# Substitutions in a minibinder against FlgN

The target was the FlgN protein from Bacillota, possibly just one domain of it. All structures and outcomes here were predicted by computation, and none was measured in an assay.

Target sequence: MENQLTILSESLDKKLEVLQKIREYNKRQEEIFSAEEVDMSLFDDAVEEKQRLIDEVVHLDEGFEIMYEKLARELEGNRERYAAQIRELQKKVSRVTELSVTVQAQEARNKKLIESYFARERAEIGQRRKNAKSAYDYYKSMSGAGYVAPQMYDNKK

Starting design: MLELRRRRLSRFRYYISFYRAYKKNNGDDDDDDVPYKLYIMQTDYLSTHNPFTTDLFEFLIEL

Structure prediction before any mutation:
């Protein structure tokens, strides 16, 4: 029993640490997309590192599910014996919950910022593709190829 | 309801594993949509994620 409560306490400490790191990457993502020029390599790096942190959250939560089933059986009728340890765990769960709410608020704000950026970029990319097609057609007509292979720009679906 | 959450988590993990294998094999493709699509999956997960399973959270918080 004490080993299981200690493992749960350490796992909660680890989750708090991981969520704190996710919060820091969320601040970085906000800064990236608030800059006058958005550096996409910084965004890609942040997304990759944040995924490693999310993987840790997923693994920790799977462990919590297993630990809960064992602890629920062993603590039934014995909660008073472990009251101090349970109280400490409750404090850690509260801290994790508060941080999770903070992360959720960051996600909502960042989503608006990042979606707006990519919506503008998609419109700009569409214009570049249209311009590149026109330049390519002009180049092919100057090279004397006369008849452009229809599939080159007739693949308009 | 807990089963639905577990199934959503399993699908999310499966997609991330596939994405990592794809990126490792294809390197840095010039498709900017790949990081954006992964970001959308991440923010959907974090925005709707219960940080604990409901059962553990209720067990520890219920007083």
């Amino acid at each position: 029993m004490e080993n299981q409560l200690t493992i749960l306490s350490e796992s909660l400490d680890k989750k708090l640490e991981v969520l704190q790191k996710i919060r820091e990457y969320n601040k970085r993502q906000e800064e990236i997309f608030s800059a006058e020029e958005v550096d996409m390599s910084l965004f890609d790096d942040a997304v990759e590192e944040k995924q490693r942190l999310i993987d840790e959250v997923v693994h920790l939560d799977e462990g919590f599910e297993i630990m809960y089933e064992k602890l629920a059986r062993e603590l039934e009728g014995n909660r008073e014996r472990y009251a101090a340890q349970i109280r400490e765990l409750q404090k850690k769960v509260s801290r994790v919950t508060e941080l999770s709410v903070t992360v959720q608020a960051q996600e909502a704000r960042n989503k608006k910022l990042i979606e707006s950026y990519f919506a503008r970029e998609r419109a700009e990319i569409g214009q570049r593709r249209k311009n590149a097609k026109s330049a390519y057609d002009y180049y092919k007509s100057m090279s004397g190829a006369g008849y452009v292979a229809p599939q080159m720009y007739d693949n308009k679906k | 309801m807990l089963e639905l959450r577990r199934r959503r988590l399993s699908r999310f993990r499966y997609y991330i594993s596939f994405y990592r294998a794809y990126k490792k094999n294809n390197g840095d493709d010039d498709d900017d949509d790949v990081p954006y699509k992964l970001y959308i999956m991440q923010t959907d997960y974090l925005s709707t994620h219960n940080p604990f399973t409901t059962d553990l959270f209720e067990f520890l918080i219920e007083l």

The 63-residue binder lay against a helical surface. Its first helix ran along target Asp44 to Glu62, mixing nonpolar contacts with salt bridges. From its second helix, Tyr39 rested against target Phe43 and Ile114, Gln42 and Thr43 made hydrogen bonds, and nonpolar residues near the end reached target Tyr68, Leu89 and Val93. Each design was built on the current lead, initially this one, and compared with it.

1. K23R with F52V was predicted to be neutral. Binder Arg23 kept the salt bridge to target Glu48 but lost the one to Asp44. The smaller Val52 still met target Phe64 and added Asp61 and Glu65, so an aromatic ring seemed dispensable here.

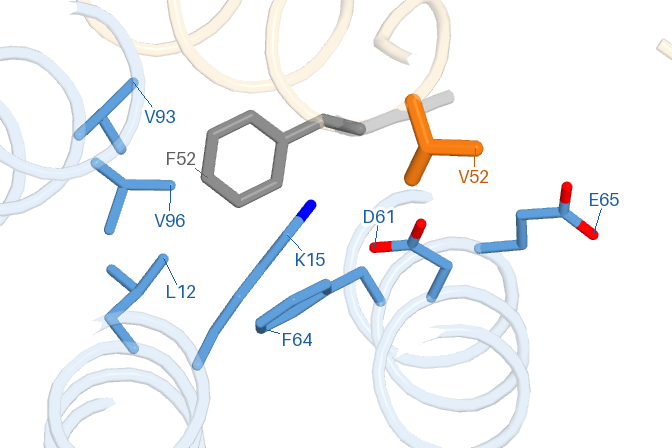
F52V near target Asp61, Phe64 and Glu65, with the old side chain gray, the new one orange and target residues blue, as in all close-ups. Dashes in these pictures mark polar contacts in a single prediction; a bond that most other predictions lack is treated as absent in the text.

2. Q42V, F59N and E62N together scored far below the current lead, and no reliable pose emerged. Binder Gln42 had hydrogen-bonded to target Gln51 and the Val47 backbone, which a valine side chain cannot do. Phe59 had lain against target Tyr68, Ala72 and Leu75, while Glu62 only grazed target Arg79. The losses could not be separated.

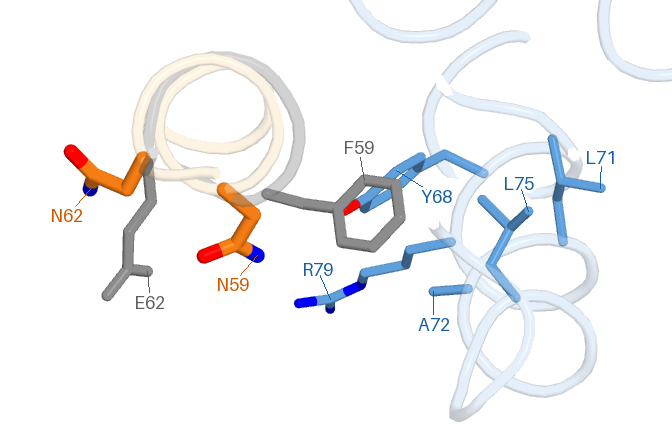
F59N and E62N with target Tyr68, Ala72, Leu75 and Arg79.

3. R20D and S47Y left predicted binding about the same. Binder position 20 lost its contact with target Gln51 and its salt bridge to Asp55, while Tyr47 settled against target Gln104 and Ala108. Loss and gain may have offset each other.

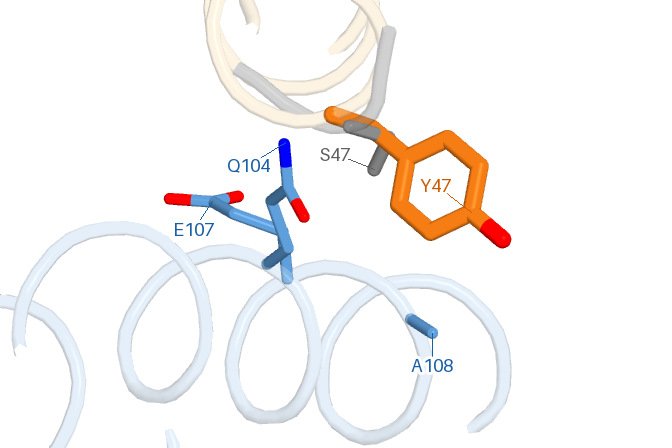
S47Y with target Gln104, Glu107 and Ala108.

4. With T53S and F59Q, the design scored level with the current lead. Binder position 53 was peripheral before and after. Gln59 gave up target Ala72 and Leu75 but stayed against Tyr68, adding a backbone hydrogen bond. Losing Phe59 was thus tolerable, hinting that the second design had suffered for another reason.

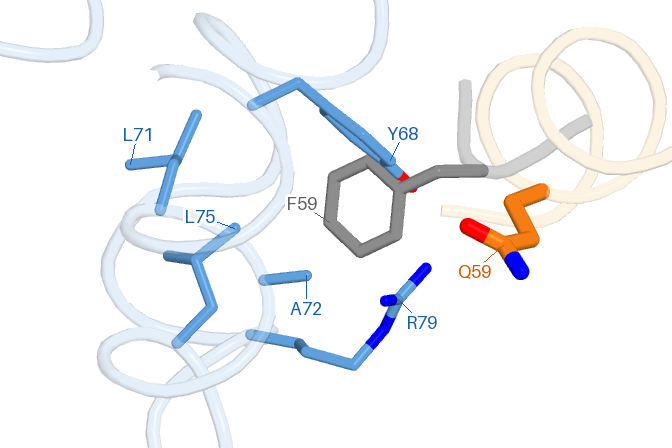
F59Q with target Tyr68, Ala72 and Leu75.

5. D44Y plus Y45R greatly underperformed in silico, yielding no dependable complex. Binder Asp44 had paired with target Lys111, and Tyr45 had covered target Ile54 and Val58. Placing a charge over those nonpolar side chains may have been costly, though the bulky Tyr44 could also have contributed.

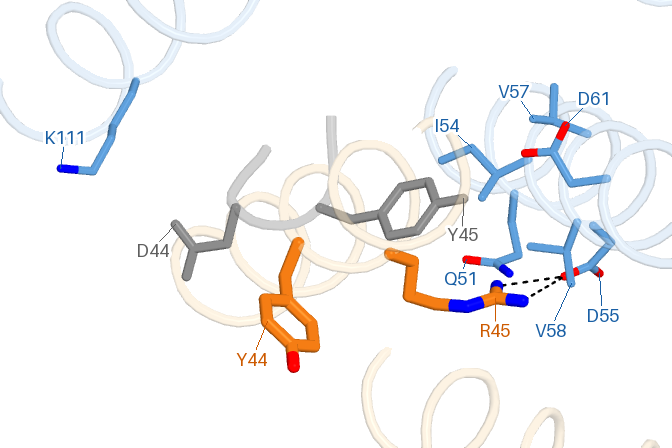
Y45R and D44Y with target Ile54, Val58 and Lys111.

6. K23A and L56A made no real difference in silico. Binder Ala23 lost the salt bridges to target Asp44 and Glu48, while Ala56 sat against target Tyr68, which leucine had only brushed. Contacts from binder Leu9, Phe12 and Arg13 also disappeared, suggesting that the first helix contributed modestly.

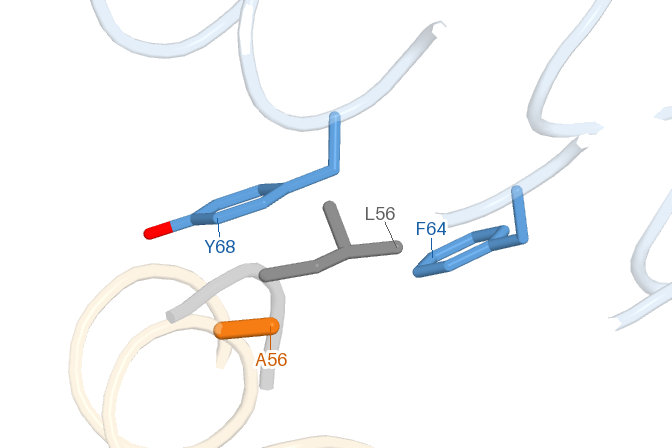
L56A with target Phe64 and Tyr68.

7. With Y22K, P35L and H49Y, predicted binding was stronger. Binder position 22 made no lasting contact either way. Leu35 added target Val47 to proline's contacts with Phe43 and Asp44. Tyr49 kept histidine's hydrogen bonds to target Asp61 and Gln104, gained one to Lys15, and leaned against Val57 and Asp61. The longer reach of either side chain could have helped. All three substitutions entered the current lead.

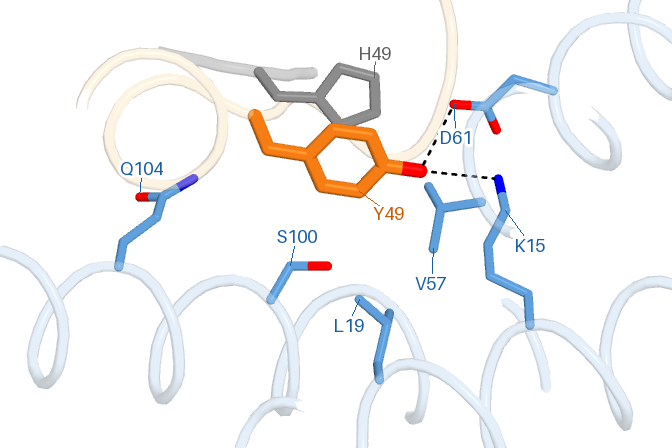
H49Y with target Lys15, Val57, Asp61 and Gln104.

8. D44E and P51Q were predicted to be neutral. Binder Glu44 did not keep the salt bridge to target Lys111, and Gln51 lost proline's contacts with target Lys15, Val96 and Ser100. New backbone hydrogen bonds from the binder's tail to target Arg79 may have compensated.

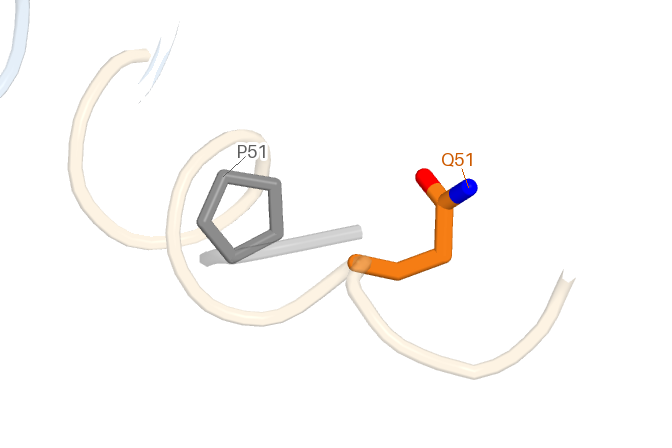
P51Q, with the old binder laid onto the new pose and no target residue near enough to draw.

9. T43V with E62D scored about even with the current lead. Binder Val43, similar in shape to threonine, stayed against target Lys111 but could not hydrogen-bond to Glu107. Asp62 lost a backbone hydrogen bond to target Arg79. Neither bond appeared essential.

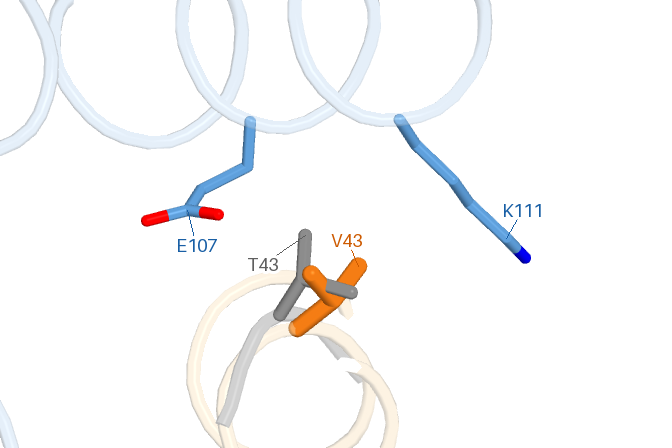
T43V with target Glu107 and Lys111.

10. After D33E and S47D, the modelled interaction got stronger. Binder Asp33 had hardly reached target Arg122, whereas glutamate, one carbon longer, formed a salt bridge. Asp47, like serine, only skimmed target Gln104. The bridge was a plausible cause, although contacts elsewhere also changed. This design became the current lead.

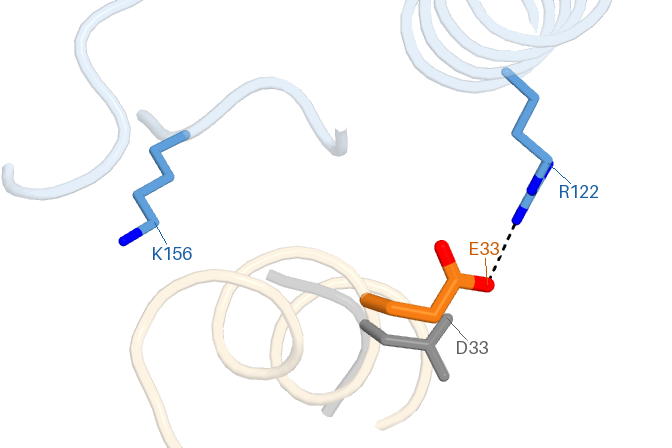
D33E with target Arg122 and Lys156.

11. Q42S, T43W and L60F were predicted to be strongly deleterious, leaving the pose uncertain. Serine was probably too short for binder Gln42's hydrogen bonds. Tryptophan may have crowded target Glu107 and Lys111, and phenylalanine brought a rigid ring to where leucine had met target Leu89. Any of these could have mattered.

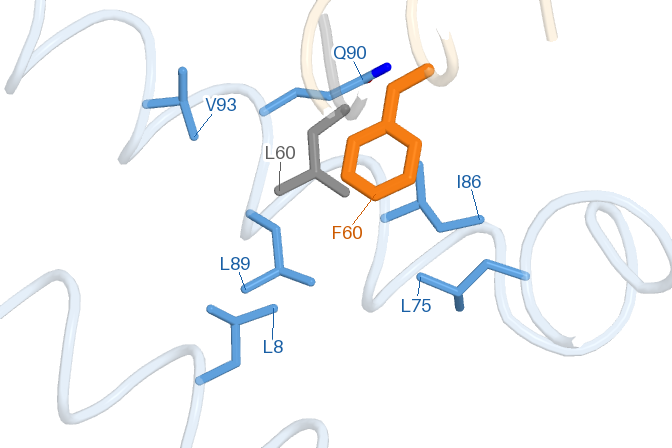
L60F with target Leu89, Gln90 and Val93, the variant laid onto the earlier design's pose.

12. With T43L and L60M, predicted binding was much weaker. Binder Leu43 touched target Glu107 and Lys111 without the hydrogen bond, and neighbouring Asp44 lost its salt bridge. Met60 left target Leu89 and Gln90 for Tyr68. Because the Val43 design had tolerated losing both those polar interactions, leucine's extra bulk or the change at position 60 seemed likelier causes.

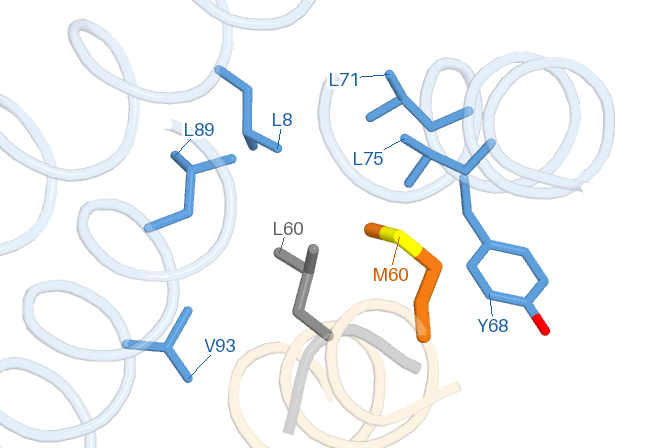
L60M with target Tyr68, Leu89 and Val93.

13. F52K and I61S underperformed the current lead in silico. Binder Phe52 had by now nestled among target Leu19, Val57, Ser100 and Val103, and Ile61 had touched target Val93. Neither replacement held a contact. These largely nonpolar surfaces probably suited a charge or a small hydroxyl group poorly.

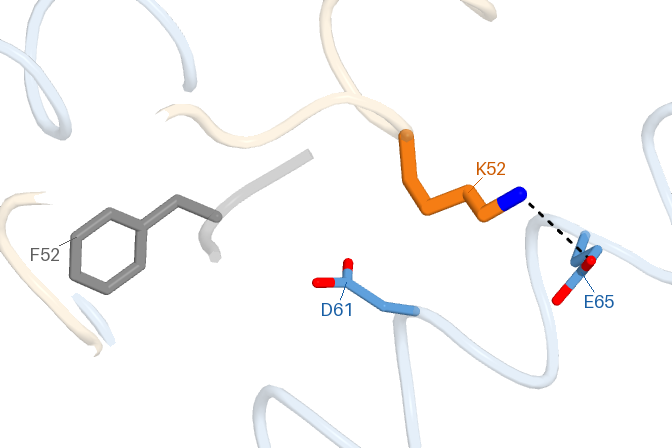
F52K with target Asp61 and Glu65, the old binder laid onto the new pose.

14. I16S and Y39Q made the modelled interaction far weaker. Binder Ile16 had touched target Gln51, while Tyr39 had spanned target Gln29, Phe43, Lys111 and Ile114 and hydrogen-bonded to the Lys111 backbone. Both replacements lost contact and the pose moved. Tyrosine's broad footprint made it the likelier source of the drop, though it was not changed alone.

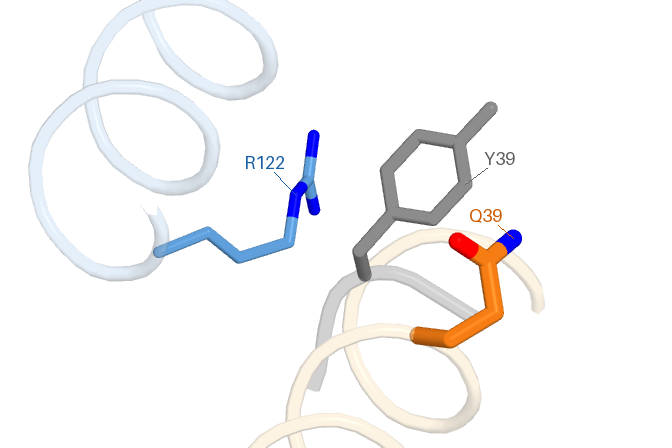
Y39Q with target Arg122, the old binder laid onto the new pose.

15. Q42N with F57R scored far below the current lead and gave no trustworthy pose. Asparagine kept binder Gln42's amide but shortened its reach. Arg57 put a charge where phenylalanine had sat among target Leu12, Lys15, Phe64, Val93 and Val96. Either could have undone the fit.

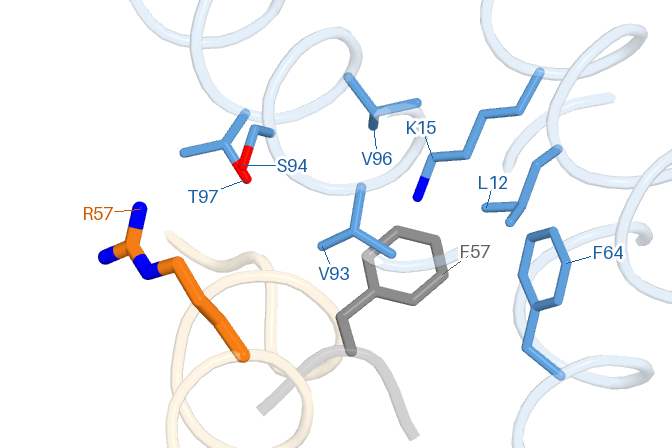
F57R with target Leu12, Lys15, Phe64 and Val93, the variant laid onto the earlier design's pose.

16. N50L and P51S outperformed the current lead in silico. Binder Asn50 had only brushed target Gln104, whereas leucine lay against Ser100, Val103 and Gln104. Pro51 had grazed target Asp61, and serine instead hydrogen-bonded to Gln104. The pose shifted, releasing contacts from binder Leu9, Phe12 and Arg13. Better nonpolar coverage, the new bond or relief from proline in a helix might explain the gain. Both substitutions were kept.

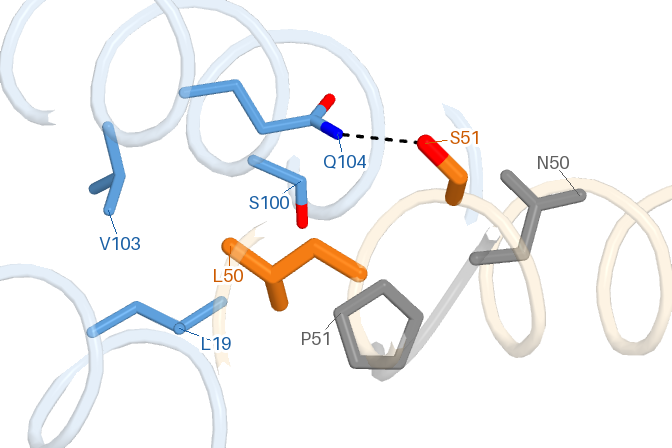
N50L and P51S with target Leu19, Ser100, Val103 and Gln104.

That last design was the best overall, scoring far above the start with a confidently predicted interface. It carried Y22K, D33E, P35L, S47D, H49Y, N50L and P51S.

Final design: MLELRRRRLSRFRYYISFYRAKKKNNGDDDDDEVLYKLYIMQTDYLDTYLSFTTDLFEFLIEL

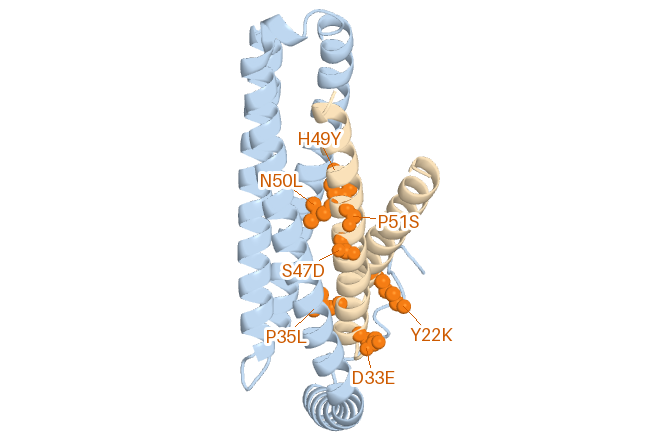
The final complex, with the target pale blue, the binder pale orange and side chains that differ from the start as orange spheres.

What the predictions favored against FlgN was an interface carried mainly by the binder's second helix, although substitutions always came in groups and each preference remains an inference. They favored large nonpolar or aromatic side chains: Leu35 and Tyr39 over target Phe43 and Val47, Tyr45 over target Ile54 and Val58, Leu50 at target Val103, Phe57 at target Leu12 and Phe64, and Leu60 and Ile61 around target Tyr68 to Val93.

They also favored polar groups with enough reach: binder Glu33 to target Arg122, Gln42 to target Gln51 and the Val47 backbone, Tyr49 to target Asp61, and Ser51 to target Gln104. Binder position 43 suited a compact threonine or valine, while the salt bridges from positions 20, 23 and 44 looked expendable.

The changes to avoid were those found in designs with weaker predicted binding: shortening binder Gln42, enlarging position 43, replacing Tyr39 or Leu60, and putting charged or small polar side chains on the nonpolar contacts at positions 45, 52, 57 and 61.